# Designing a minibinder for an actinomycete protein

The target is a mycothiol-dependent maleylpyruvate isomerase metal-binding domain-containing protein from Actinomycetes.

Target sequence: MTTALQTPSQRHAHDAARFTELVESASAGDWARPSPVAGWTALDVVAHLVEWPRGFLTGAGIELPPLDVEADPAAAWRQHVADIQAVLDDPAGRVLSNPHTGDRPVDEAIDQFYSGDVWLHSWDLARALGREVDMGQERCAAALAAMQPIEQLLRDSGQYGPAVPVDDDASPQDRLMAFIGRDPAWGCGDGMARAAG

Starting binder sequence: MRYRVKFYMKNKDGDESDLDLEFDEDELEEAVRDYGEKNNFSDSLVEAIIEAIKAAIEEMKENGEDKLEILRASGYTGSMVFLEVEKL

Modelled complex:
């Protein structure tokens, strides 16, 4: 029985574990496959998740060791997850300061900015690898409901491009992915696996 | 009821928009529109901020909360959207 994930560390560990399963499922040739993110390969999805949190963590005085995602994506990802978990498990009073948004303990910042990105990009990586992921339909519905009141702000900021149309009976997951600008049917040309399923 | 609202947005091009206002709830739209006009916010941005504040106030009332914060950032675009609503 799953209790609610109660800490930033537990939430990241959960989402990172699901992403790790996808990374470990990939063959060497898979990393060059295109992804749903325009101009990105499957490798670029992993590289993005490894590289960008290093940028904001320096604002909290944290310098994570560089990782060579291209040389060995799975090894780099595993080390990255361990490095992020170490910060989450021992924030040590470190704070990310912003003159506009205030001070934020580093574990709360990772939870606020990063862990959801790991969750959302699980869909991108899965589709690049020709696989499906269930991101949690109730979680997808809740995320969409939270974003809809600020939709125009999200688009004006450039966080998400235009929404993709969906059918009236689309799943909560398909609605969320379409809302953030992904085509829910992206990569579905691998129909033999689905038809067998 | 009287509220204080802080808003900050940095778009993907690095343009920044910020707002820090106090108003009675029935003056929300006028307060934001007047500020937006004086600070050259587009009409679309003004209406988006108003919609977000209204939704935040509704959630605060439903949950009995005196403060609500929304913060979304993108590592891909470098963009950020921040909204903080506080009941005074």
């Amino acid at each position: 029985m799953t209790t609610a994930l109660q800490t930033p560390s537990q939430r990241h560990a959960h989402d990172a574990a699901r992403f790790t399963e996808l990374v470990e499922s990939a063959s060497a040739g898979d990393w060059a496959r295109p992804s749903p993110v325009a101009g990105w390969t499957a490798l670029d999805v992993v590289a993005h998740l490894v590289e960008w949190p290093r940028g904001f963590l320096t604002g909290a005085g944290i310098e994570l060791p560089p990782l060579d995602v291209e040389a060995d994506p799975a090894a780099a990802w595993r080390q990255h997850v361990a490095d992020i978990q170490a910060v989450l498990d021992d924030p040590a009073g470190r704070v990310l300061s912003n003159p506009h948004t205030g001070d934020r303990p580093v574990d709360e910042a990772i939870d606020q900015f990063y862990s959801g990105d790991v969750w959302l990009h699980s869909w991108d990586l899965a589709r690049a690898l020709g696989r499906e992921v269930d991101m949690g339909q109730e979680r997808c519905a809740a995320a969409l409901a939270a974003m809809q009141p600020i939709e125009q702000l999200l688009r004006d900021s450039g966080q998400y491009g235009p929404a993709v149309p969906v059918d009236d009976d689309a799943s909560p997951q398909d609605r969320l992915m379409a809302f953030i600008g992904r085509d829910p049917a992206w990569g579905c040309g691998d129909g033999m696996a689905r038809a067998a399923g | 009821m009287r509220y204080r609202v802080k808003f900050y947005m940095k778009n993907k091009d690095g343009d920044e928009s910020d707002l820090d206002l106090e108003f009675d709830e029935d003056e929300l739209e006028e307060a934001v529109r007047d500020y937006g006009e004086k600070n050259n916010f587009s009409d679309s941005l003004v209406e988006a901020i108003i919609e977000a504040i209204k939704a935040a106030i509704e959630e605060m009332k439903e949950n009995g909360e005196d403060k609500l914060e929304i913060l979304r950032a993108s590592g891909y675009t470098g963009s950020m959207v921040f909204l903080e609503v506080e009941k005074l």

Every structure and binding effect described here is a computational prediction, not a measurement.

## The first and third strands

Would F7Y, M9V and A55V together count as affinity maturation? No, predicted affinity erodes, and the starting design remains the baseline. Tyr7 in the binder's first strand rests on the target's Leu153, as Phe7 does, and Val55 in the second helix keeps alanine's contact with target Pro149. Val9, however, scarcely reaches target Ser157, which the longer methionine packs against, and the binder's Ser79 loses that serine too. Thinner packing there may be the cost, though the three mutations can't be separated.

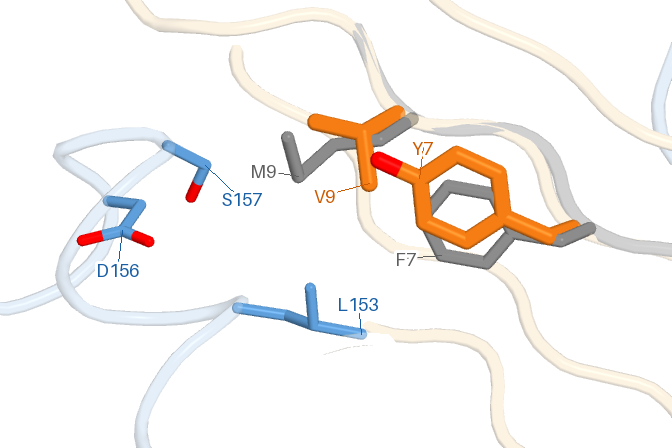
M9V and F7Y near target Leu153, Asp156 and Ser157, with old side chains in gray, new ones in orange and target residues in blue. Throughout, dashed lines are the polar contacts of just the one model drawn; a bond that most other predictions lack is treated as absent in the text.

Do E69Y, G75A and T77L make a better, worse or equivalent binder? A worse one, the prediction says. Glu69, in the binder's third strand, forms a salt bridge with target Arg104. Tyrosine replaces it with hydrogen bonds to target Arg104 and Gln112, and packs against the latter. In the following loop, Ala75 and Leu77 turn glancing contacts into packing on target Trp52 and Gln159, while the binder's Arg72 loses its hydrogen bond to target Tyr160. The new contacts may not make up for the lost charge pair.

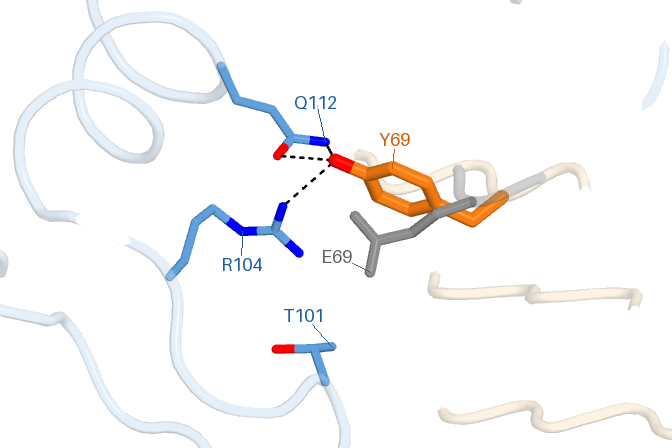
E69Y beside target Thr101, Arg104 and Gln112.

Could K10T, E16G and R72H boost binding? No, they are predicted to reduce it. The binder's Arg72, also in the third strand, lies against target Met147 and Leu154 and hydrogen-bonds to Gln159 and Tyr160. Histidine keeps the packing and adds target Ile150, but makes neither bond. Thr10 grazes target Ser157 just as lysine does, while Gly16 gives up a faint contact with target His100 and could loosen the second strand. The binder's Asn11 and Lys12 also lose packing on target Ser157 and Gly158, so there are several possible causes.

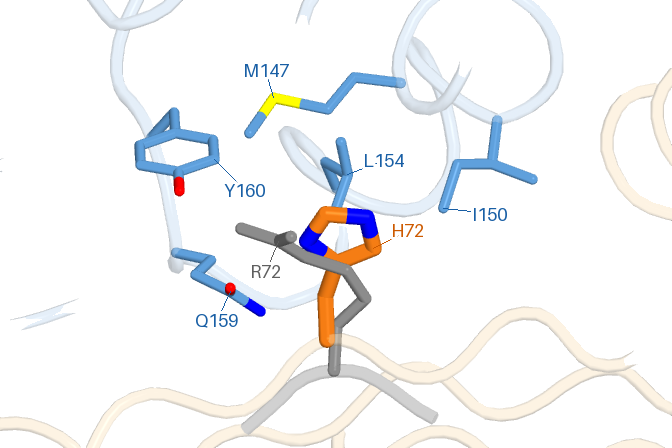
R72H among target Met147, Ile150, Leu154, Gln159 and Tyr160.

## Around the target's Gln152 and Leu154

How would you describe the impact of S44H on binding? Negligible, by prediction, and it isn't kept. Ser44, in the binder's second helix, only brushes target Asp156. Histidine reaches farther, hydrogen-bonding to both Asp156 and Gln152 and packing on the glutamine. Polar groups surrender bonds to water when they pair up, which may explain why the extra contacts bring no clear benefit.

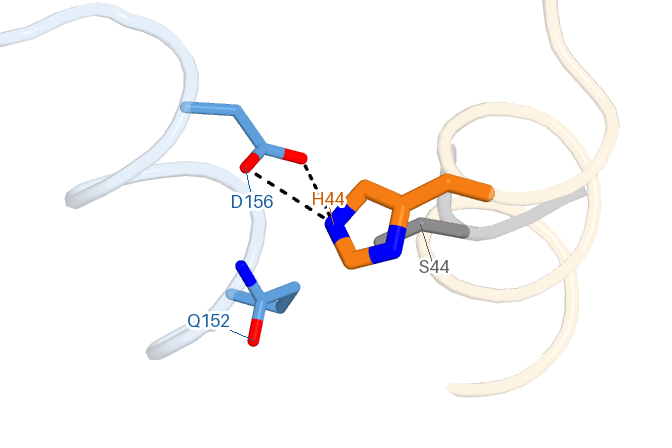
S44H next to target Gln152 and Asp156.

With R72Q in the binder, would the complex be more or less stable? About equally stable in the model, so arginine stays. Glutamine packs on target Ile150 and Leu154, giving up arginine's contact with Met147 and its hydrogen bonds to Gln159 and Tyr160. Those bonds and the positive charge therefore look dispensable, and their loss alone is unlikely to explain the variant containing His72.

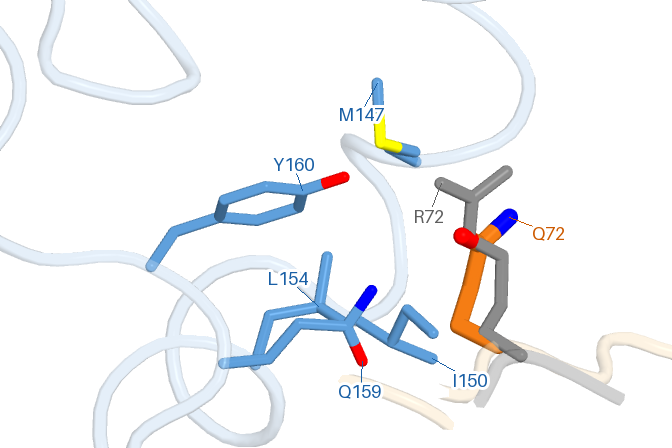
R72Q with target Met147, Ile150, Leu154, Gln159 and Tyr160.

## The fourth strand and second helix

Would K12Y, M80E and V81A be a gain or a loss for binding? A large predicted loss. In the baseline, the binder's loop residue Lys12 makes a backbone-to-backbone hydrogen bond with target Ser157 and packs on Gly158. In the fourth strand, Met80 skims target Asn98, Thr101 and Gln159, and Val81 sits on target Leu153. The variant can't be placed reliably on the target, so its contacts are unknown. Adding a charge at 80 and shrinking a hydrophobic side chain at 81 are both plausible liabilities.

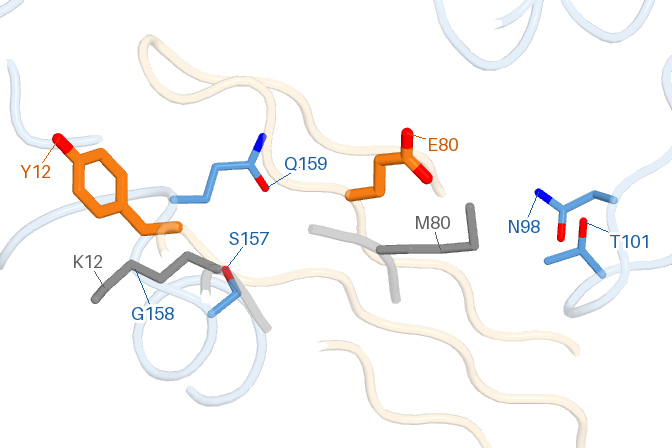
K12Y and M80E shown with target Asn98, Thr101, Ser157, Gly158 and Gln159.

Would E16K, A48P and E69L mature the binder's affinity? No, predicted affinity falls sharply. Pro48 keeps alanine's contacts with target Gln152 and Leu153, but proline lacks the backbone NH that a helix relies on and may distort the second helix. Leu69 packs on target Gln112 and abandons the salt bridge to Arg104, which the binder's Glu84 takes up instead. Lys16, like glutamate, hardly meets target His100. The binder's Ala73 also loses target Phe113, and Arg72 its bond to target Tyr160. Proline is a natural suspect, but it isn't tested alone.

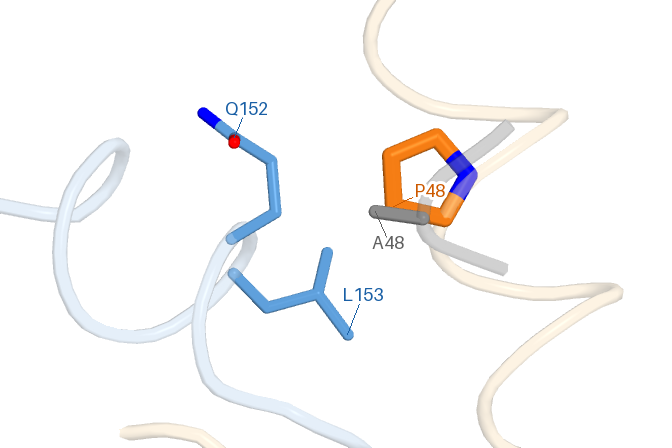
A48P against target Gln152 and Leu153.

## The loop beside the target's Ser157

Is the binder better, worse or equivalent with N11M, K12I and T77D? Worse, as modelled. Met11 and Ile12 preserve the original contacts with target Ser157 and Gly158, including the backbone hydrogen bond. Asp77 loses threonine's light touch on target Gly158 and Gln159. Next door, the binder's Tyr76 moves from target Trp40 to Phe56, and Arg72 again loses its bond to target Tyr160. The disturbance around position 77 could matter, as could putting greasy side chains beside a polar patch.

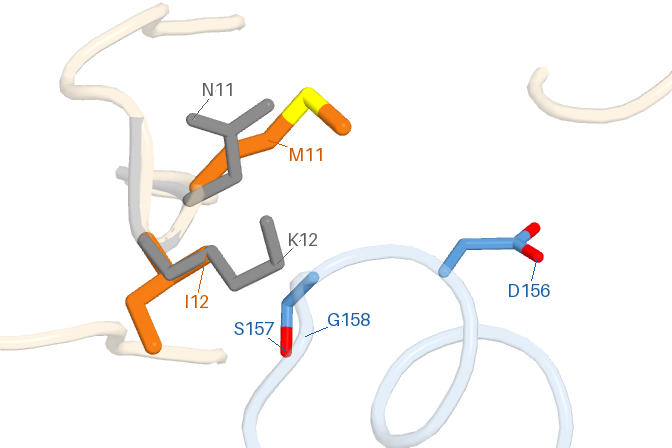
K12I and N11M near target Asp156, Ser157 and Gly158.

Could K12R strengthen binding? No, predicted binding stays level, and lysine is retained. Arginine makes the same backbone hydrogen bond to target Ser157 and the same contact with Gly158. Both side chains are long, flexible and positive, so the target probably sees little difference.

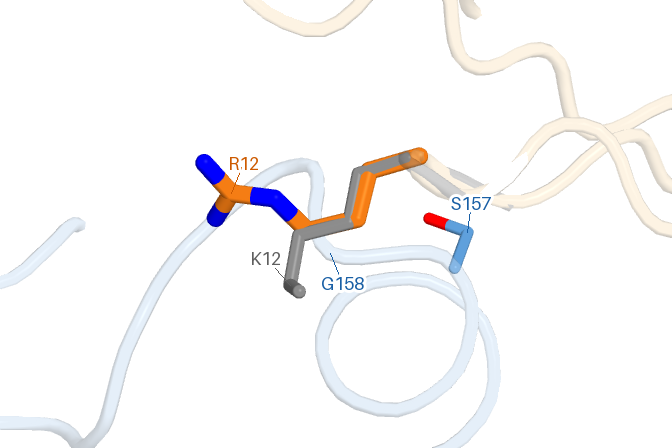
K12R beside target Ser157 and Gly158.

What impact does K12Y have by itself? A negative one, according to the prediction. The backbone bond to target Ser157 survives, but the packing on Gly158 disappears. A rigid ring may fit this spot less well than the flexible chain of lysine or arginine. The drop is smaller than when K12Y comes with M80E and V81A, suggesting that one or both of those add to the damage.

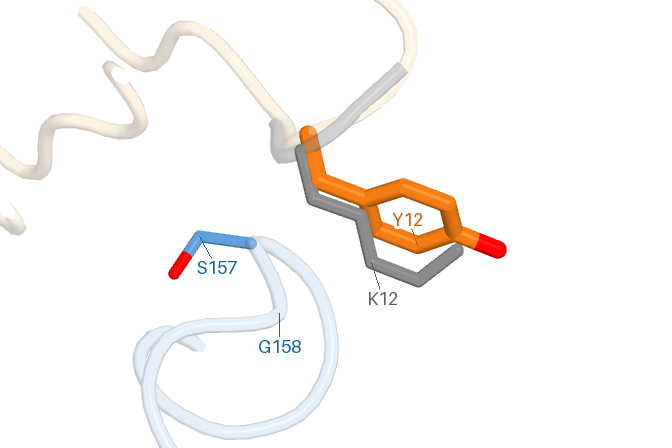
K12Y beside target Ser157 and Gly158.

## Around the target's Phe113 and Thr101

Would A73Y make the complex more or less stable? More stable, by prediction, and this variant becomes the baseline. Ala73, in the binder's third strand, offers only a methyl group to target Phe113. Tyrosine keeps that contact and extends to target Trp52, while the binder's Leu71 gains packing on target Arg104. With just one mutation, the credit is clear. The likely reason is that the ring covers aromatic surface that alanine is too small to reach.

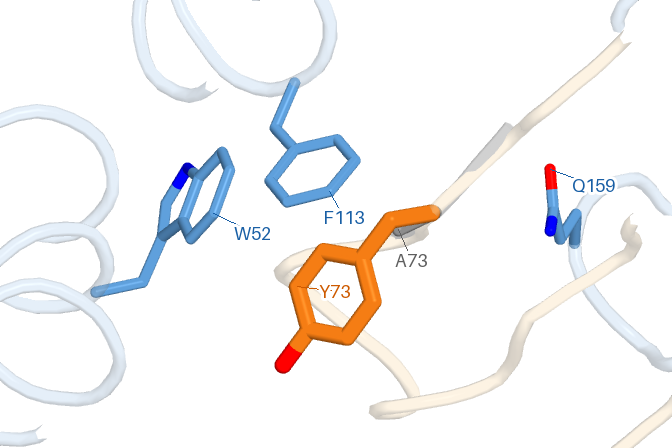
A73Y with target Trp52, Phe113 and Gln159.

Are E27L, E51D and M80L a gain or a loss on the new baseline? Neither, in the model, and they are left behind. Position 27, in the binder's first helix, has no lasting contact with the target as either residue. Asp51 in the second helix only grazes target Pro149, and Leu80 only skims target Asn98, Thr101 and Gln159, just like the residues they replace. Such marginal positions probably have little leverage.

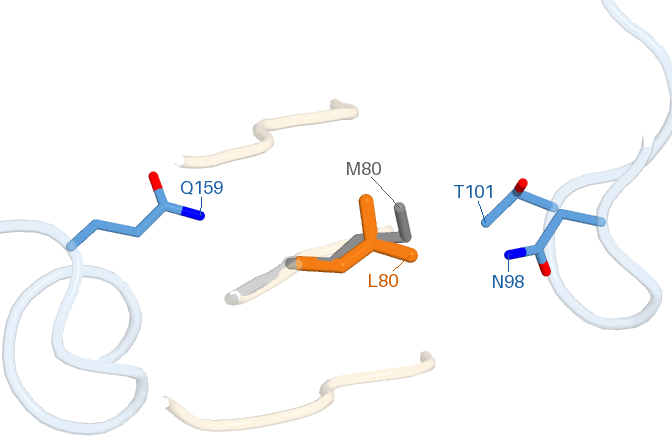
M80L near target Asn98, Thr101 and Gln159.

## Along the target's Met147 to Asp156

Would R72M be an affinity-maturing change? No, computed affinity stays flat, and arginine remains. Methionine keeps the packing on target Leu154 and adds Met147, which arginine doesn't pack on in this baseline, but it drops the hydrogen bonds to Gln159 and Tyr160. Arginine, glutamine and methionine all perform similarly, so a flexible chain lying against this hydrophobic patch seems to be enough.

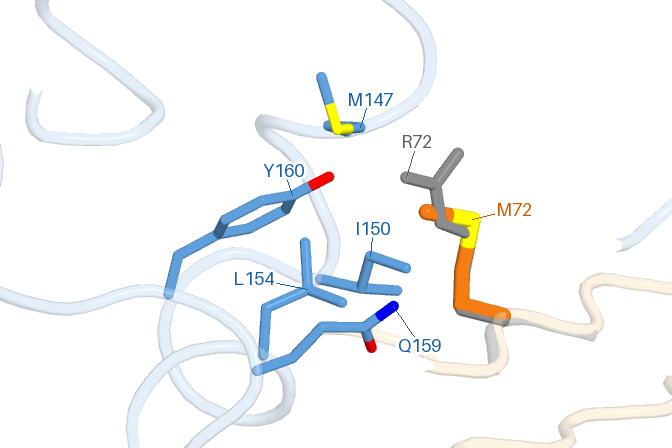
R72M among target Met147, Ile150, Leu154, Gln159 and Tyr160.

How does a binder with M9S, A48Y and F82L compare: better, worse or equivalent? Equivalent, by prediction, so the baseline holds. Ser9 loses methionine's contact with target Ser157, Tyr48 adds target Asp156 to alanine's Gln152 and Leu153, and Leu82 stands in for phenylalanine on target Thr101. Elsewhere, the binder gains contacts with target His100, Pro149 and Ile150, while its Leu71 loses target Arg104 and Gln112. These shifts may cancel. Position 48 evidently has room for a ring, so size is unlikely to explain the variant containing Pro48.

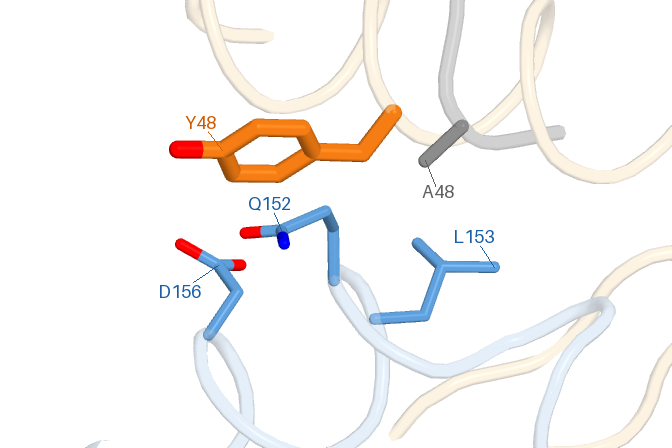
A48Y against target Gln152, Leu153 and Asp156.

## Around the target's Gln159 and Ser157

Could M80L alone boost binding? No, binding is expected to stay level, and methionine is kept. Leucine makes the same faint contacts with target Asn98, Thr101 and Gln159, as suits a swap between similar hydrophobic residues. The binder's neighboring Ser79 gains hydrogen bonds to target Gln159, with no evident payoff.

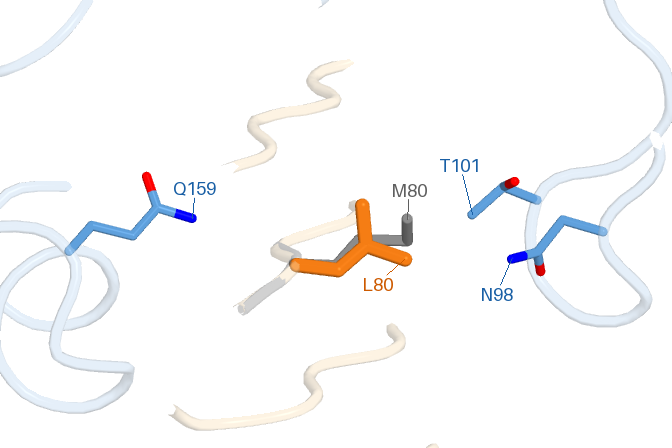
M80L near target Asn98, Thr101 and Gln159.

How would you describe the impact of L68H, L71I and Y76R? Positive, the prediction says, and all three join the baseline. In the binder's third strand, Ile71 keeps leucine's packing on target Arg104, Gln112 and Phe113 and adds Thr101, though a backbone hydrogen bond to Gln112 goes. Its branched shape also suits a strand. In the loop, Arg76 lies on target Trp40 as tyrosine does and adds a hydrogen bond to the backbone of Gly158. Position 68 stays out of steady contact.

Ile71 and Arg76 are the likelier contributors, but neither is isolated. The binder's Ser79 also bonds to target Gln159, although that brings no predicted gain when it accompanies M80L.

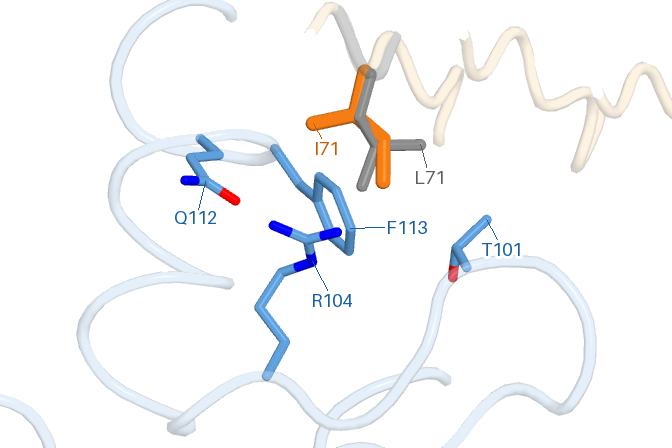
L71I with target Thr101, Arg104, Gln112 and Phe113.

If N11D went into the binder, would the complex be more or less stable? About as stable, in the model, so asparagine stays. At the end of the first strand, aspartate packs on target Ser157 just as asparagine does. The two are nearly the same shape, which may matter more here than charge.

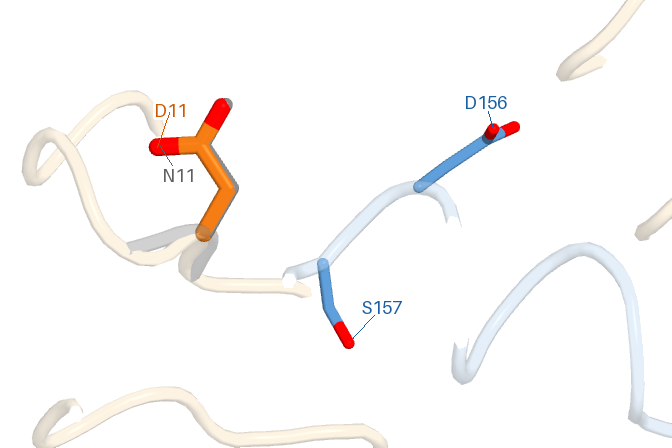
N11D beside target Asp156 and Ser157.

## What this target wants from a binder

The best design carries L68H, L71I, A73Y and Y76R. It has a confidently modelled interface and is predicted to bind better than the starting design.

Final binder sequence: MRYRVKFYMKNKDGDESDLDLEFDEDELEEAVRDYGEKNNFSDSLVEAIIEAIKAAIEEMKENGEDKHEIIRYSGRTGSMVFLEVEKL

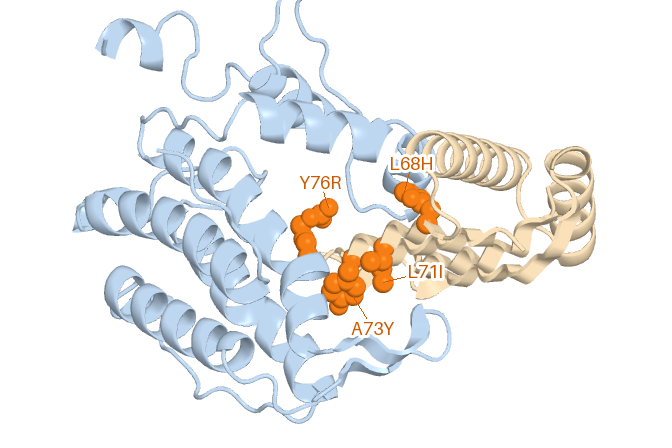
The whole final complex, with the target in pale blue, the binder in pale orange and side chains that differ from the start as orange spheres.

The predictions favor an interface built on the binder's third strand. The clearest preference is for tyrosine over alanine at 73, reaching target Trp52 and Phe113. Ile71, spanning target Thr101 to Phe113, and Arg76, on target Trp40 and Gly158, are favored as part of a group. Position 72 accepts several long, flexible side chains against target Leu154. Glu69 opposite target Arg104 looks worth keeping, although it is only ever replaced alongside other mutations.

Around that strand, the models retain hydrophobic packing from the binder's Phe7, Ala48 and Val81 on target Leu153, and from Ile70 on target Ile150. They favor lysine or arginine over tyrosine at binder position 12, beside target Ser157 and Gly158. With less certainty, they argue against proline at 48 and against pairing a negative charge at 80 with a smaller residue at 81. Extra hydrogen bonds alone, such as those from the binder's His44 or Ser79, bring no clear predicted benefit.